Mutations in a nanobody against a DUF721 domain-containing protein

The target is a DUF721 domain-containing protein from Elusimicrobiota.

Target sequence, numbered from its first residue: MKFGQNPKKQWRSSQELDSRFNPLHSRLNQLMILNHVWNRLVGNKSQFWVLKAVKEDTLYVKVKQAVARNELVGYRNQLIAELNKHFETPWIHKIEIQ

Starting nanobody, also numbered straight through from its first residue: QVQLQESGGGLVQPGGSLRLSCAASGSIDSVKIMGWYRQDPGKGRELVALIFRNGAEFYAGSVKGRFTISRDNAKNTVYLEMSSLKPEDTAVYYCNAISLRSPSDFDLFWGQGTQVTVSS

Predicted starting complex, target first:
Amino acid sequence: MKFGQNPKKQWRSSQELDSRFNPLHSRLNQLMILNHVWNRLVGNKSQFWVLKAVKEDTLYVKVKQAVARNELVGYRNQLIAELNKHFETPWIHKIEIQ
Amino acid sequence: QVQLQESGGGLVQPGGSLRLSCAASGSIDSVKIMGWYRQDPGKGRELVALIFRNGAEFYAGSVKGRFTISRDNAKNTVYLEMSSLKPEDTAVYYCNAISLRSPSDFDLFWGQGTQVTVSS
């Protein structure tokens, strides 16, 4: 499955957010981009894969159903790779499922 | 431990207006960003508007000029004033809060959502 392969401006949302942030809040800016990109990247699966927390380099995702959990496990590496494309340096190295 | 309660959704005609409210309670001192996302059936959650603790505001391009986000610090409540509503604005609207507990740790909190329907 390929995430983020849409011909229109789906991935430009993170760029729309960053021009107004105070530089002193760079970590908050990163989280806002991450939250935005996550929801657009996973599309309708955001109803099953809910972003709950980020601690250091680990993304915590709540999953409500066993089938949806197994699906997320299979795509973790792809999602990590796609998320990191939106940051100057790779930031997220793990996805933990809650 | 932040609880978010949305209200104010409903059915309106195109061109109409609504005001959404999101009351935050619990451990709110560390909340730095609040805002609104919306989700159509079968689609992902889309950013609508954000407000930072320092008062900065951000809007998705599709709602800029029509929607206004604001905050009442005394009530710990964030508002979304929606005007010139279009059928495309139909969605479940979710309140979101982002808490910064340390330089590297963030928590995200979501409300249960309030339905907005724009239909003739």
């Amino acid at each position: 499955m390929k995430f983020g392969q849409n011909p229109k401006k789906q991935w430009r949302s993170s760029q729309e957010l960053d021009s107004r942030f105070n530089p002193l809040h760079s970590r908050l800016n990163q989280l806002m981009i991450l939250n935005h990109v996550w929801n657009r990247l996973v599309g309708n699966k955001s109803q099953f894969w809910v972003l709950k927390a980020v601690k250091e380099d680990t993304l915590y995702v709540k999953v409500k159903q066993a089938v949806a959990r197994n699906e997320l496990v299979g795509y973790r590496n792809q999602l990590i790779a796609e998320l990191n494309k939106h940051f100057e340096t790779p930031w997220i190295h793990k996805i933990e499922i809650q | 431990q932040v609880q978010l309660q949305e209200s104010g959704g409903g059915l309106v005609q195109p061109g109409g207006s609504l005001r959404l409210s999101c009351a935050a309670s619990g451990s709110i001192d560390s909340v730095k960003i609040m805002g609104w996302y919306r989700q159509d059936p079968g689609k992902g959650r889309e950013l609508v508007a954000l407000i930072f603790r320092n008062g900065a505001e951000f809007y998705a391009g599709s709602v800029k000029g029509r929607f206004t986000i604001s905050r009442d610090n005394a009530k710990n409540t964030v508002y979304l004033e929606m005007s010139s509503l279009k059928p495309e604005d139909t969605a479940v609207y979710y309140c979101n809060a982002i808490s910064l507990r340390s330089p590297s740790d963030f928590d995200l909190f979501w409300g249960q959502g309030t339905q907005v329907t724009v239909s003739s």

Every structure and every verdict below was computed from modelled complexes; nothing was measured.

Trial 1. The first mutation was S104N, in CDR3 of the nanobody. In the parent, meaning the best design so far, S104 paired backbone to backbone with the target's E56 and lay against that residue. The calculation favored the change. N104 kept both contacts, while nearby D105 lost its hydrogen bond to the backbone of E56 and L108 lost its packing on L51. The listed contacts therefore don't explain the gain. Asparagine's larger polar side chain may simply suit a neighborhood that holds the charged E56. N104 joined the parent.

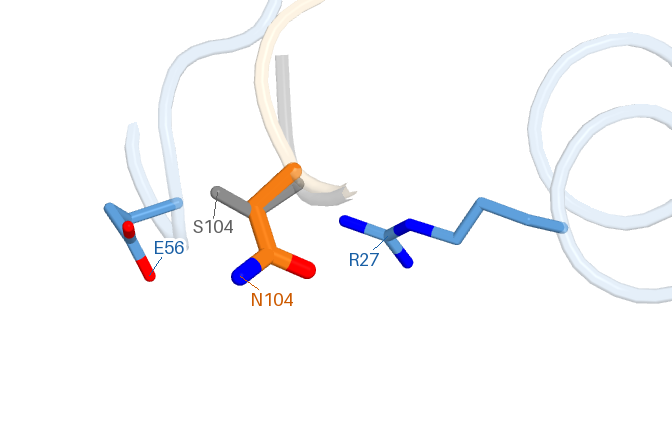
Close-up of S104N with target residues R27 and E56; the old side chain is gray, the new one orange and the target blue. Throughout, dashed lines are the polar contacts of just the one model drawn; the text goes by what most predictions agree on, which may be fewer bonds.

Trial 2. Next came F106Y, two residues further along CDR3. F106 packed on the target's R27 and L31, and its backbone was hydrogen-bonded to that of V54. This mutation was predicted to be severely damaging, so F106 stayed. Yet Y106 kept all those contacts in the model and added packing on V54, and N96 and L108 gained contacts with N35. Nothing in the contacts accounts for so large a loss.

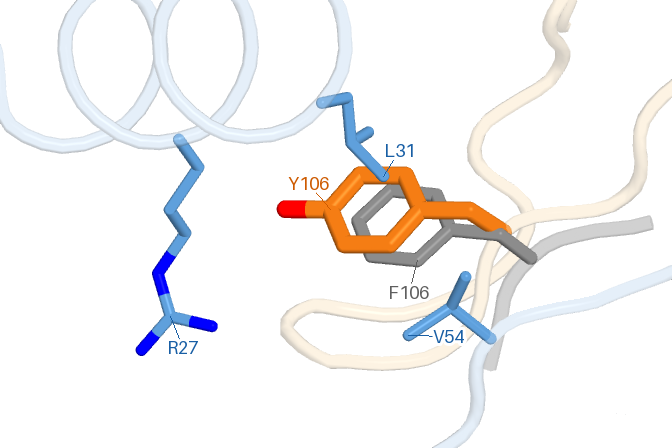
Close-up of F106Y with target residues R27, L31 and V54.

Trial 3. D105N replaced an acidic CDR3 residue with its neutral, similarly sized counterpart. D105 had packed on the target's K55. The mutation was predicted to strengthen binding, and N105 entered the parent. The pose shifted; N105 still packed on K55, and its side chain now hydrogen-bonded to the backbone of E56. That added bond is a likely reason for the gain, since asparagine stays polar without carrying a negative charge beside the acidic E56.

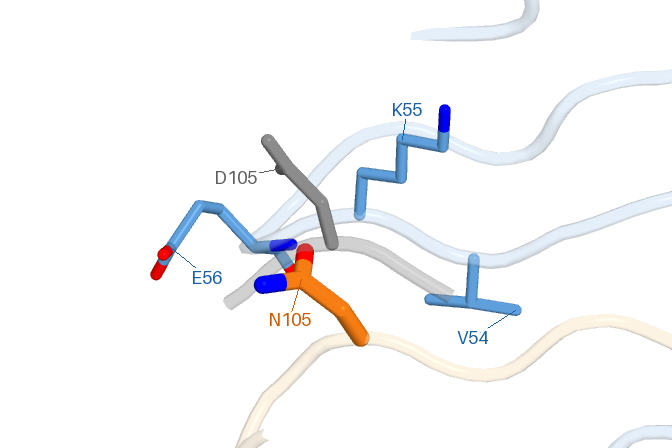
Close-up of D105N with target residues V54, K55 and E56.

Trial 4. The same position was then changed by N105V. N105 packed on K55 and held the backbone of E56 through its side chain. The calculation disfavored valine, and the parent was unchanged. V105 still packed on K55 in a shifted pose, but the hydrogen bond to E56 was gone. Valine's side chain cannot form hydrogen bonds, which probably explains the setback.

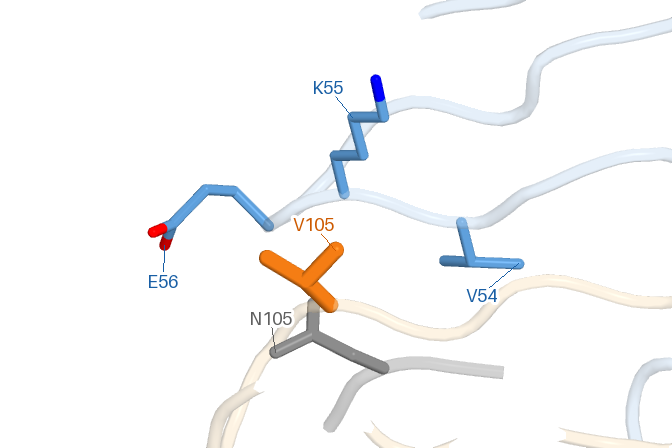
Close-up of N105V with target residues V54, K55 and E56.

Trial 5. L108F enlarged a hydrophobic residue near the end of CDR3. L108 packed on the target's L31, N35, L51, K52 and A53, with a backbone-to-backbone hydrogen bond to K52. Phenylalanine was predicted to weaken binding here, and L108 was retained. F108 kept the backbone bond and gained V54 but lost L31. Elsewhere, N104 lost a hydrogen bond to R27, I98 left M32 and F106 left L28. The larger ring may have disturbed its neighbors, though the model cannot show which loss mattered.

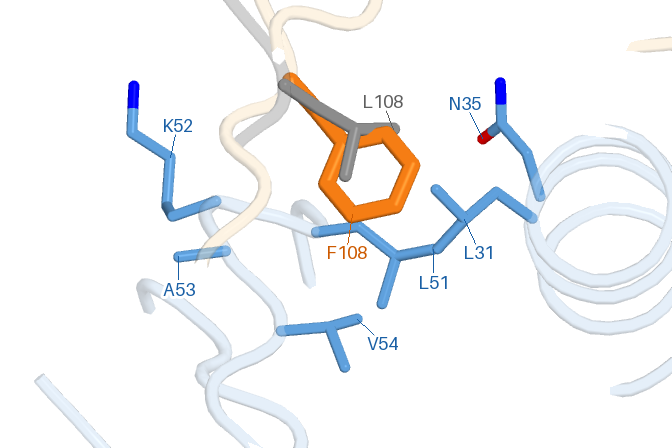
Close-up of L108F with target residues L31, N35, L51, K52, A53 and V54.

Trial 6. N104V tested a nonpolar side chain at the position changed in trial 1. In the current parent, N104 hydrogen-bonded to R27, packed on E56 and paired with its backbone. The calculation came out against valine, and N104 remained. V104 preserved the contacts with E56 but not the bond to R27; I98 also lost M32, and F106 lost L28. A nonpolar side chain is probably a poor match for a spot between two charged target residues.

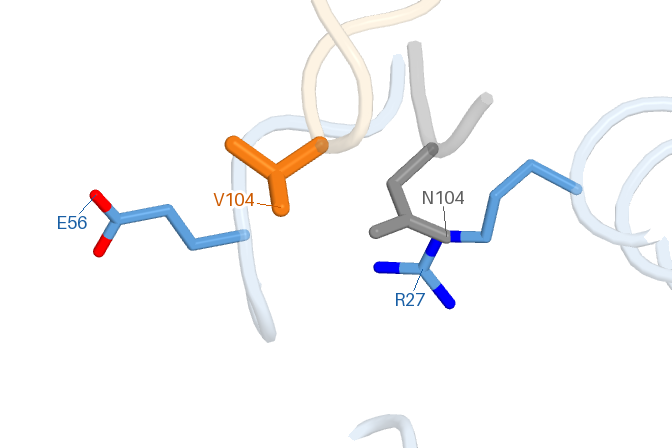
Close-up of N104V with target residues R27 and E56.

Trial 7. L108I exchanged leucine for an isomer that branches closer to the backbone. The parent's L108 reached L31, N35, L51, K52 and A53. The change was predicted to be badly damaging and went no further. I108 kept its backbone bond to K52 but packed only on L51 and K52. F52 gained M32 and D107 formed a salt bridge with K55, evidently without compensating. The different side-chain shape likely cost the contacts with L31, N35 and A53.

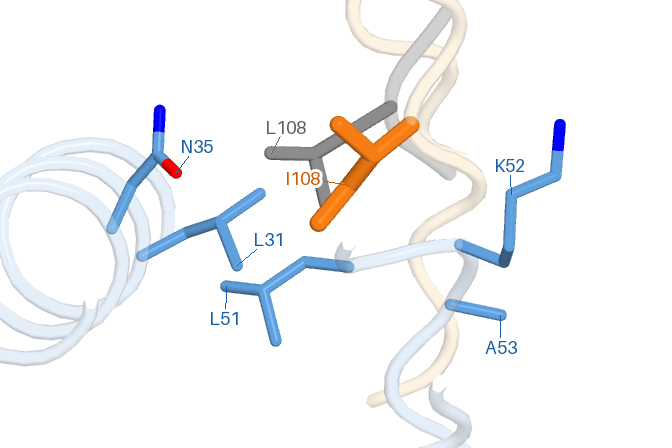
Close-up of L108I with target residues L31, N35, L51, K52 and A53.

Trial 8. I98M altered a CDR3 residue that packed on L31 and M32, on a helix of the target. It made essentially no difference to the prediction, and I98 was kept. M98 held on to L31 and exchanged M32 for N35, while F106 lost L28. Both side chains are hydrophobic and of similar size, which may be why the swap was neutral.

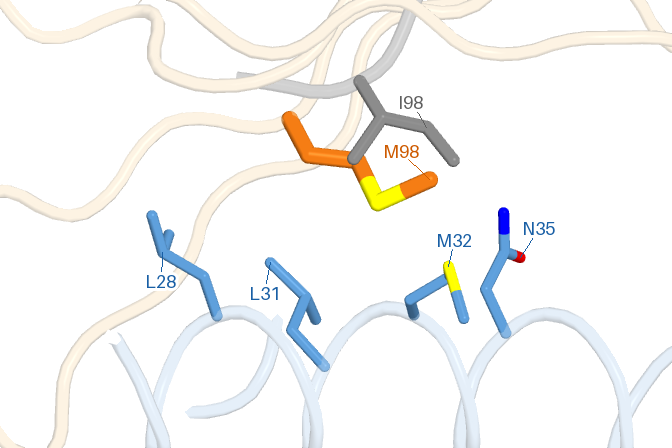
Close-up of I98M with target residues L28, L31, M32 and N35.

Trial 9. L108V shortened the side chain at 108, where leucine still spanned L31, N35, L51, K52 and A53. Valine was disfavored by the calculation, and the parent stood. V108 packed only on L51 and K52, with its backbone bond to K52 intact. Y37 and L47 picked up H36, and F52 picked up L28, but I98, F106 and W110 each lost a contact. Valine is probably too small to fill the space that leucine occupied.

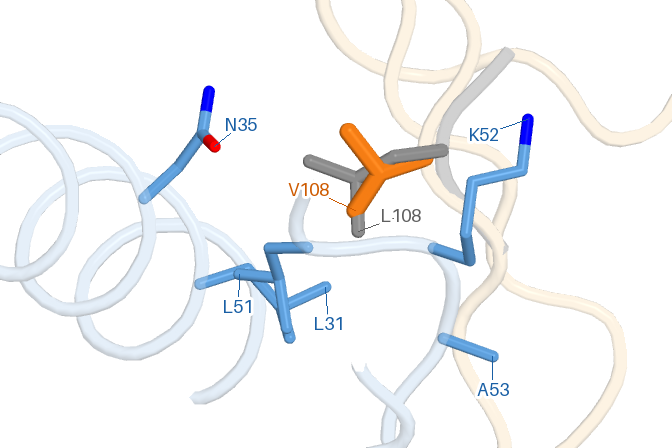
Close-up of L108V with target residues L31, N35, L51, K52 and A53.

Trial 10. Two mutations were made together, N54L + I98R. N54, in CDR2, had no steady contact with the target; I98 packed on L31 and M32. The pair was predicted to be highly damaging and was dropped. The model no longer placed the nanobody reliably, so there are no new contacts to interpret. A positive charge facing the hydrophobic L31 and M32 is a plausible cause, but neither mutation was tried alone, so the blame cannot be assigned.

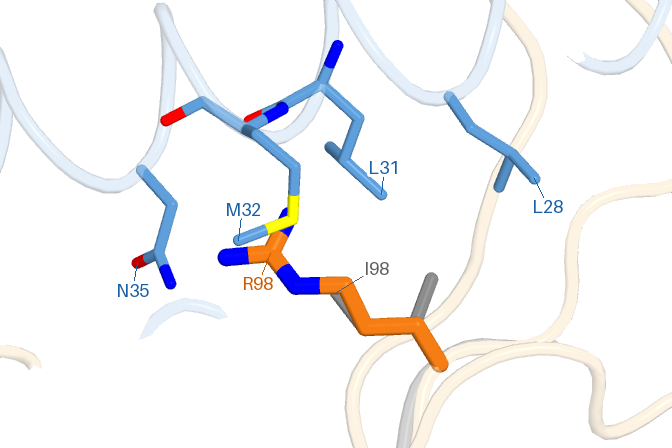
Close-up of I98R, laid onto the earlier design's pose, with target residues L28, L31, M32 and N35.

Trial 11. F58L changed a CDR2 residue that packed on the target's W11. The calculation rated it level with the parent, which kept F58. In a shifted pose, L58 packed on L17 instead, and F52 also gained L17. One hydrophobic side chain stood in for another, which may explain the small effect.

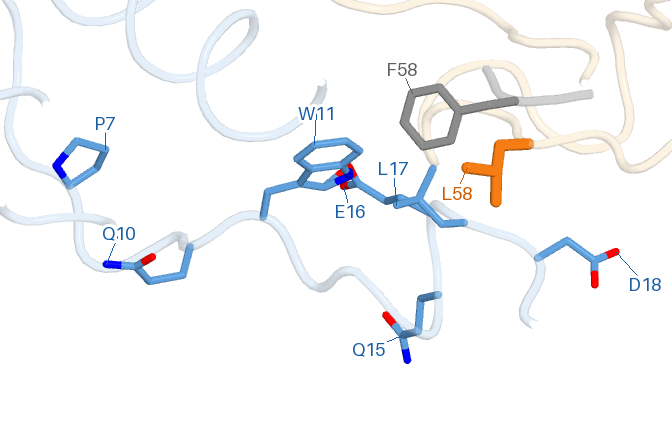
Close-up of F58L with the target segment around W11 and L17.

Trial 12. K32A removed a long, charged side chain from CDR1. K32 had packed on L28. The mutation was predicted to be tolerated, with no clear change either way, and K32 stayed. A32 still touched L28, and D107 gained a salt bridge with K55. Lysine's charge had no listed partner on the target, so losing it probably cost little.

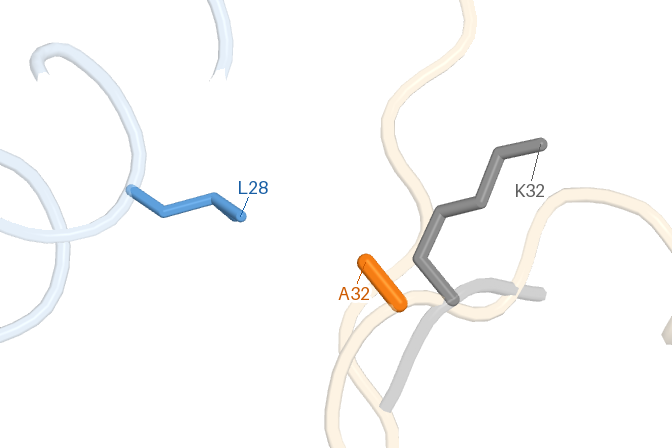
Close-up of K32A with target residue L28.

Trial 13. F106Y was tried again, now in a parent carrying N105 rather than D105. F106 packed on R27, L28, L31, V54 and W91, with its backbone paired to V54. This time the mutation was predicted to be advantageous, and Y106 was carried forward. It kept R27, L28, L31 and the backbone pairing but lost its packing on V54 and W91. Y37 gained a hydrogen bond to the backbone of H36, while I33 and I98 lost M32. These mixed changes don't explain the gain. The two parents differed only at 105, so the verdict on tyrosine appears to depend on that neighbor.

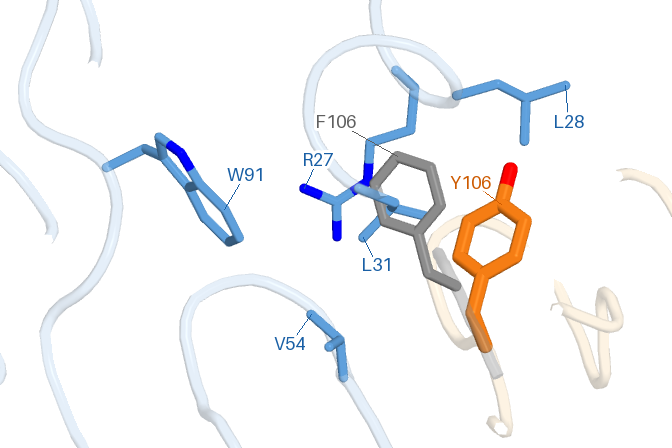
Close-up of F106Y with target residues R27, L28, L31, V54 and W91.

Trial 14. L108F also returned, now beside Y106. L108 packed on N35, L51, K52 and A53 and kept its backbone bond to K52. The outcome was a near tie, so L108 remained. F108 retained all of these contacts and added V54, but N104 lost its bond to R27 and Y106 lost L28. The larger side chain's extra contact may have been offset by those losses.

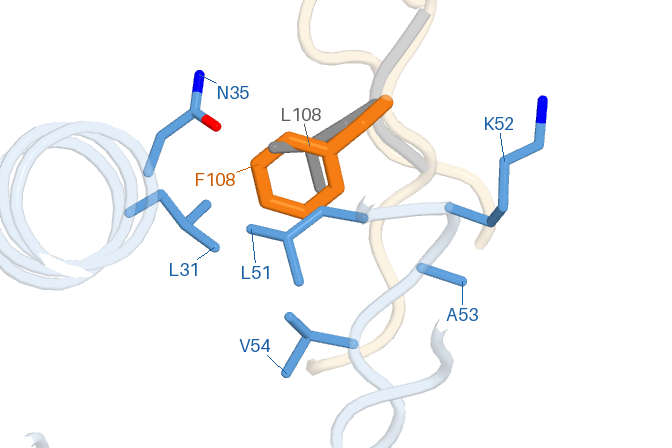
Close-up of L108F, the old binder laid onto the new pose, with target residues L31, N35, L51, K52, A53 and V54.

Trial 15. K32V + L108F combined a CDR1 mutation with the one just described. K32 packed on L28; L108 packed on N35, L51, K52 and A53. Together they were predicted to strengthen binding, and both entered the parent. V32 still packed on L28, and F108 again added V54. Y106 moved from L28 to V54, and Y37 lost its bond to H36. Nonpolar valine may suit L28 better than charged lysine does. Because L108F alone had been neutral, K32V may have helped, but it was never tested by itself.

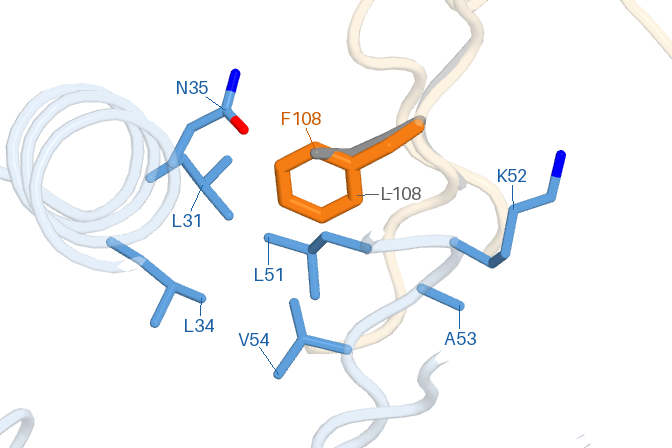
Close-up of L108F with target residues L31, L34, N35, L51, K52, A53 and V54.

Trial 16. F58Y added a hydroxyl group to the CDR2 residue, which now packed on M32. The prediction barely moved, and F58 was kept. Y58 packed on M32 as before, and Q39 gained a hydrogen bond to S46. With the aromatic ring and its contact preserved, a neutral result is unsurprising.

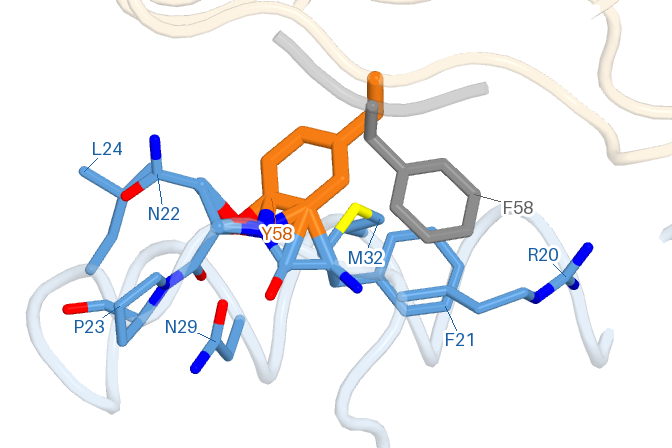
Close-up of F58Y with target residues including R20, F21, L24 and M32.

The best design overall was the parent from trial 15, carrying K32V + S104N + D105N + F106Y + L108F. It was predicted to be far better than the starting nanobody.

Final nanobody: QVQLQESGGGLVQPGGSLRLSCAASGSIDSVVIMGWYRQDPGKGRELVALIFRNGAEFYAGSVKGRFTISRDNAKNTVYLEMSSLKPEDTAVYYCNAISLRSPNNYDFFWGQGTQVTVSS

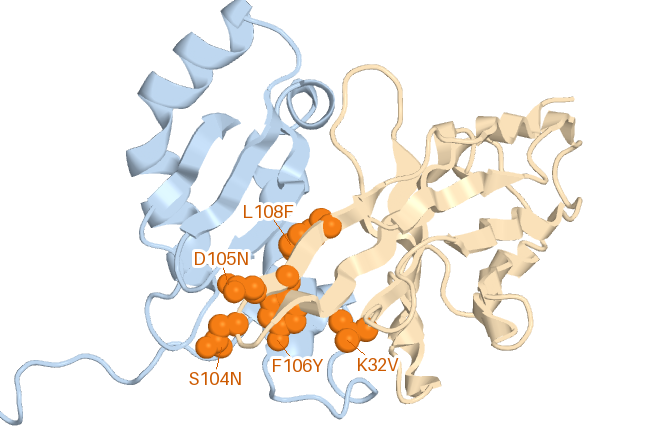
The whole final complex, with the target pale blue, the binder pale orange and the side chains that differ from the start shown as orange spheres.

What this target wants from a binder, as far as the predictions show, is a CDR3 that runs along its strand while hydrophobic side chains cover the neighboring helix. In the final model, the backbones of 104, 106 and 108 pair with E56, V54 and K52. Positions 104 and 105 favor asparagine: valine was disfavored at both, and at 105 the side-chain bond to E56 seems worth keeping. Position 108 needs a broad hydrophobic side chain, leucine or phenylalanine; isoleucine and valine should be avoided. Phenylalanine's value depended on the surrounding sequence, and it was favored only together with K32V. Position 106 needs an aromatic residue, but tyrosine was favored only once 105 was asparagine.

On the helix side, L28, L31 and M32 call for nonpolar partners. Position 98 accepts isoleucine or methionine, and arginine there is suspect, though it was tested only alongside N54L. Position 32 tolerates a small nonpolar residue, with valine promising but unproven alone. Position 58 accepts phenylalanine, leucine or tyrosine, so it offers little to gain from these swaps. The broader lesson is to retest a mutation when its neighbors change, because both F106Y and L108F fared differently in a new parent.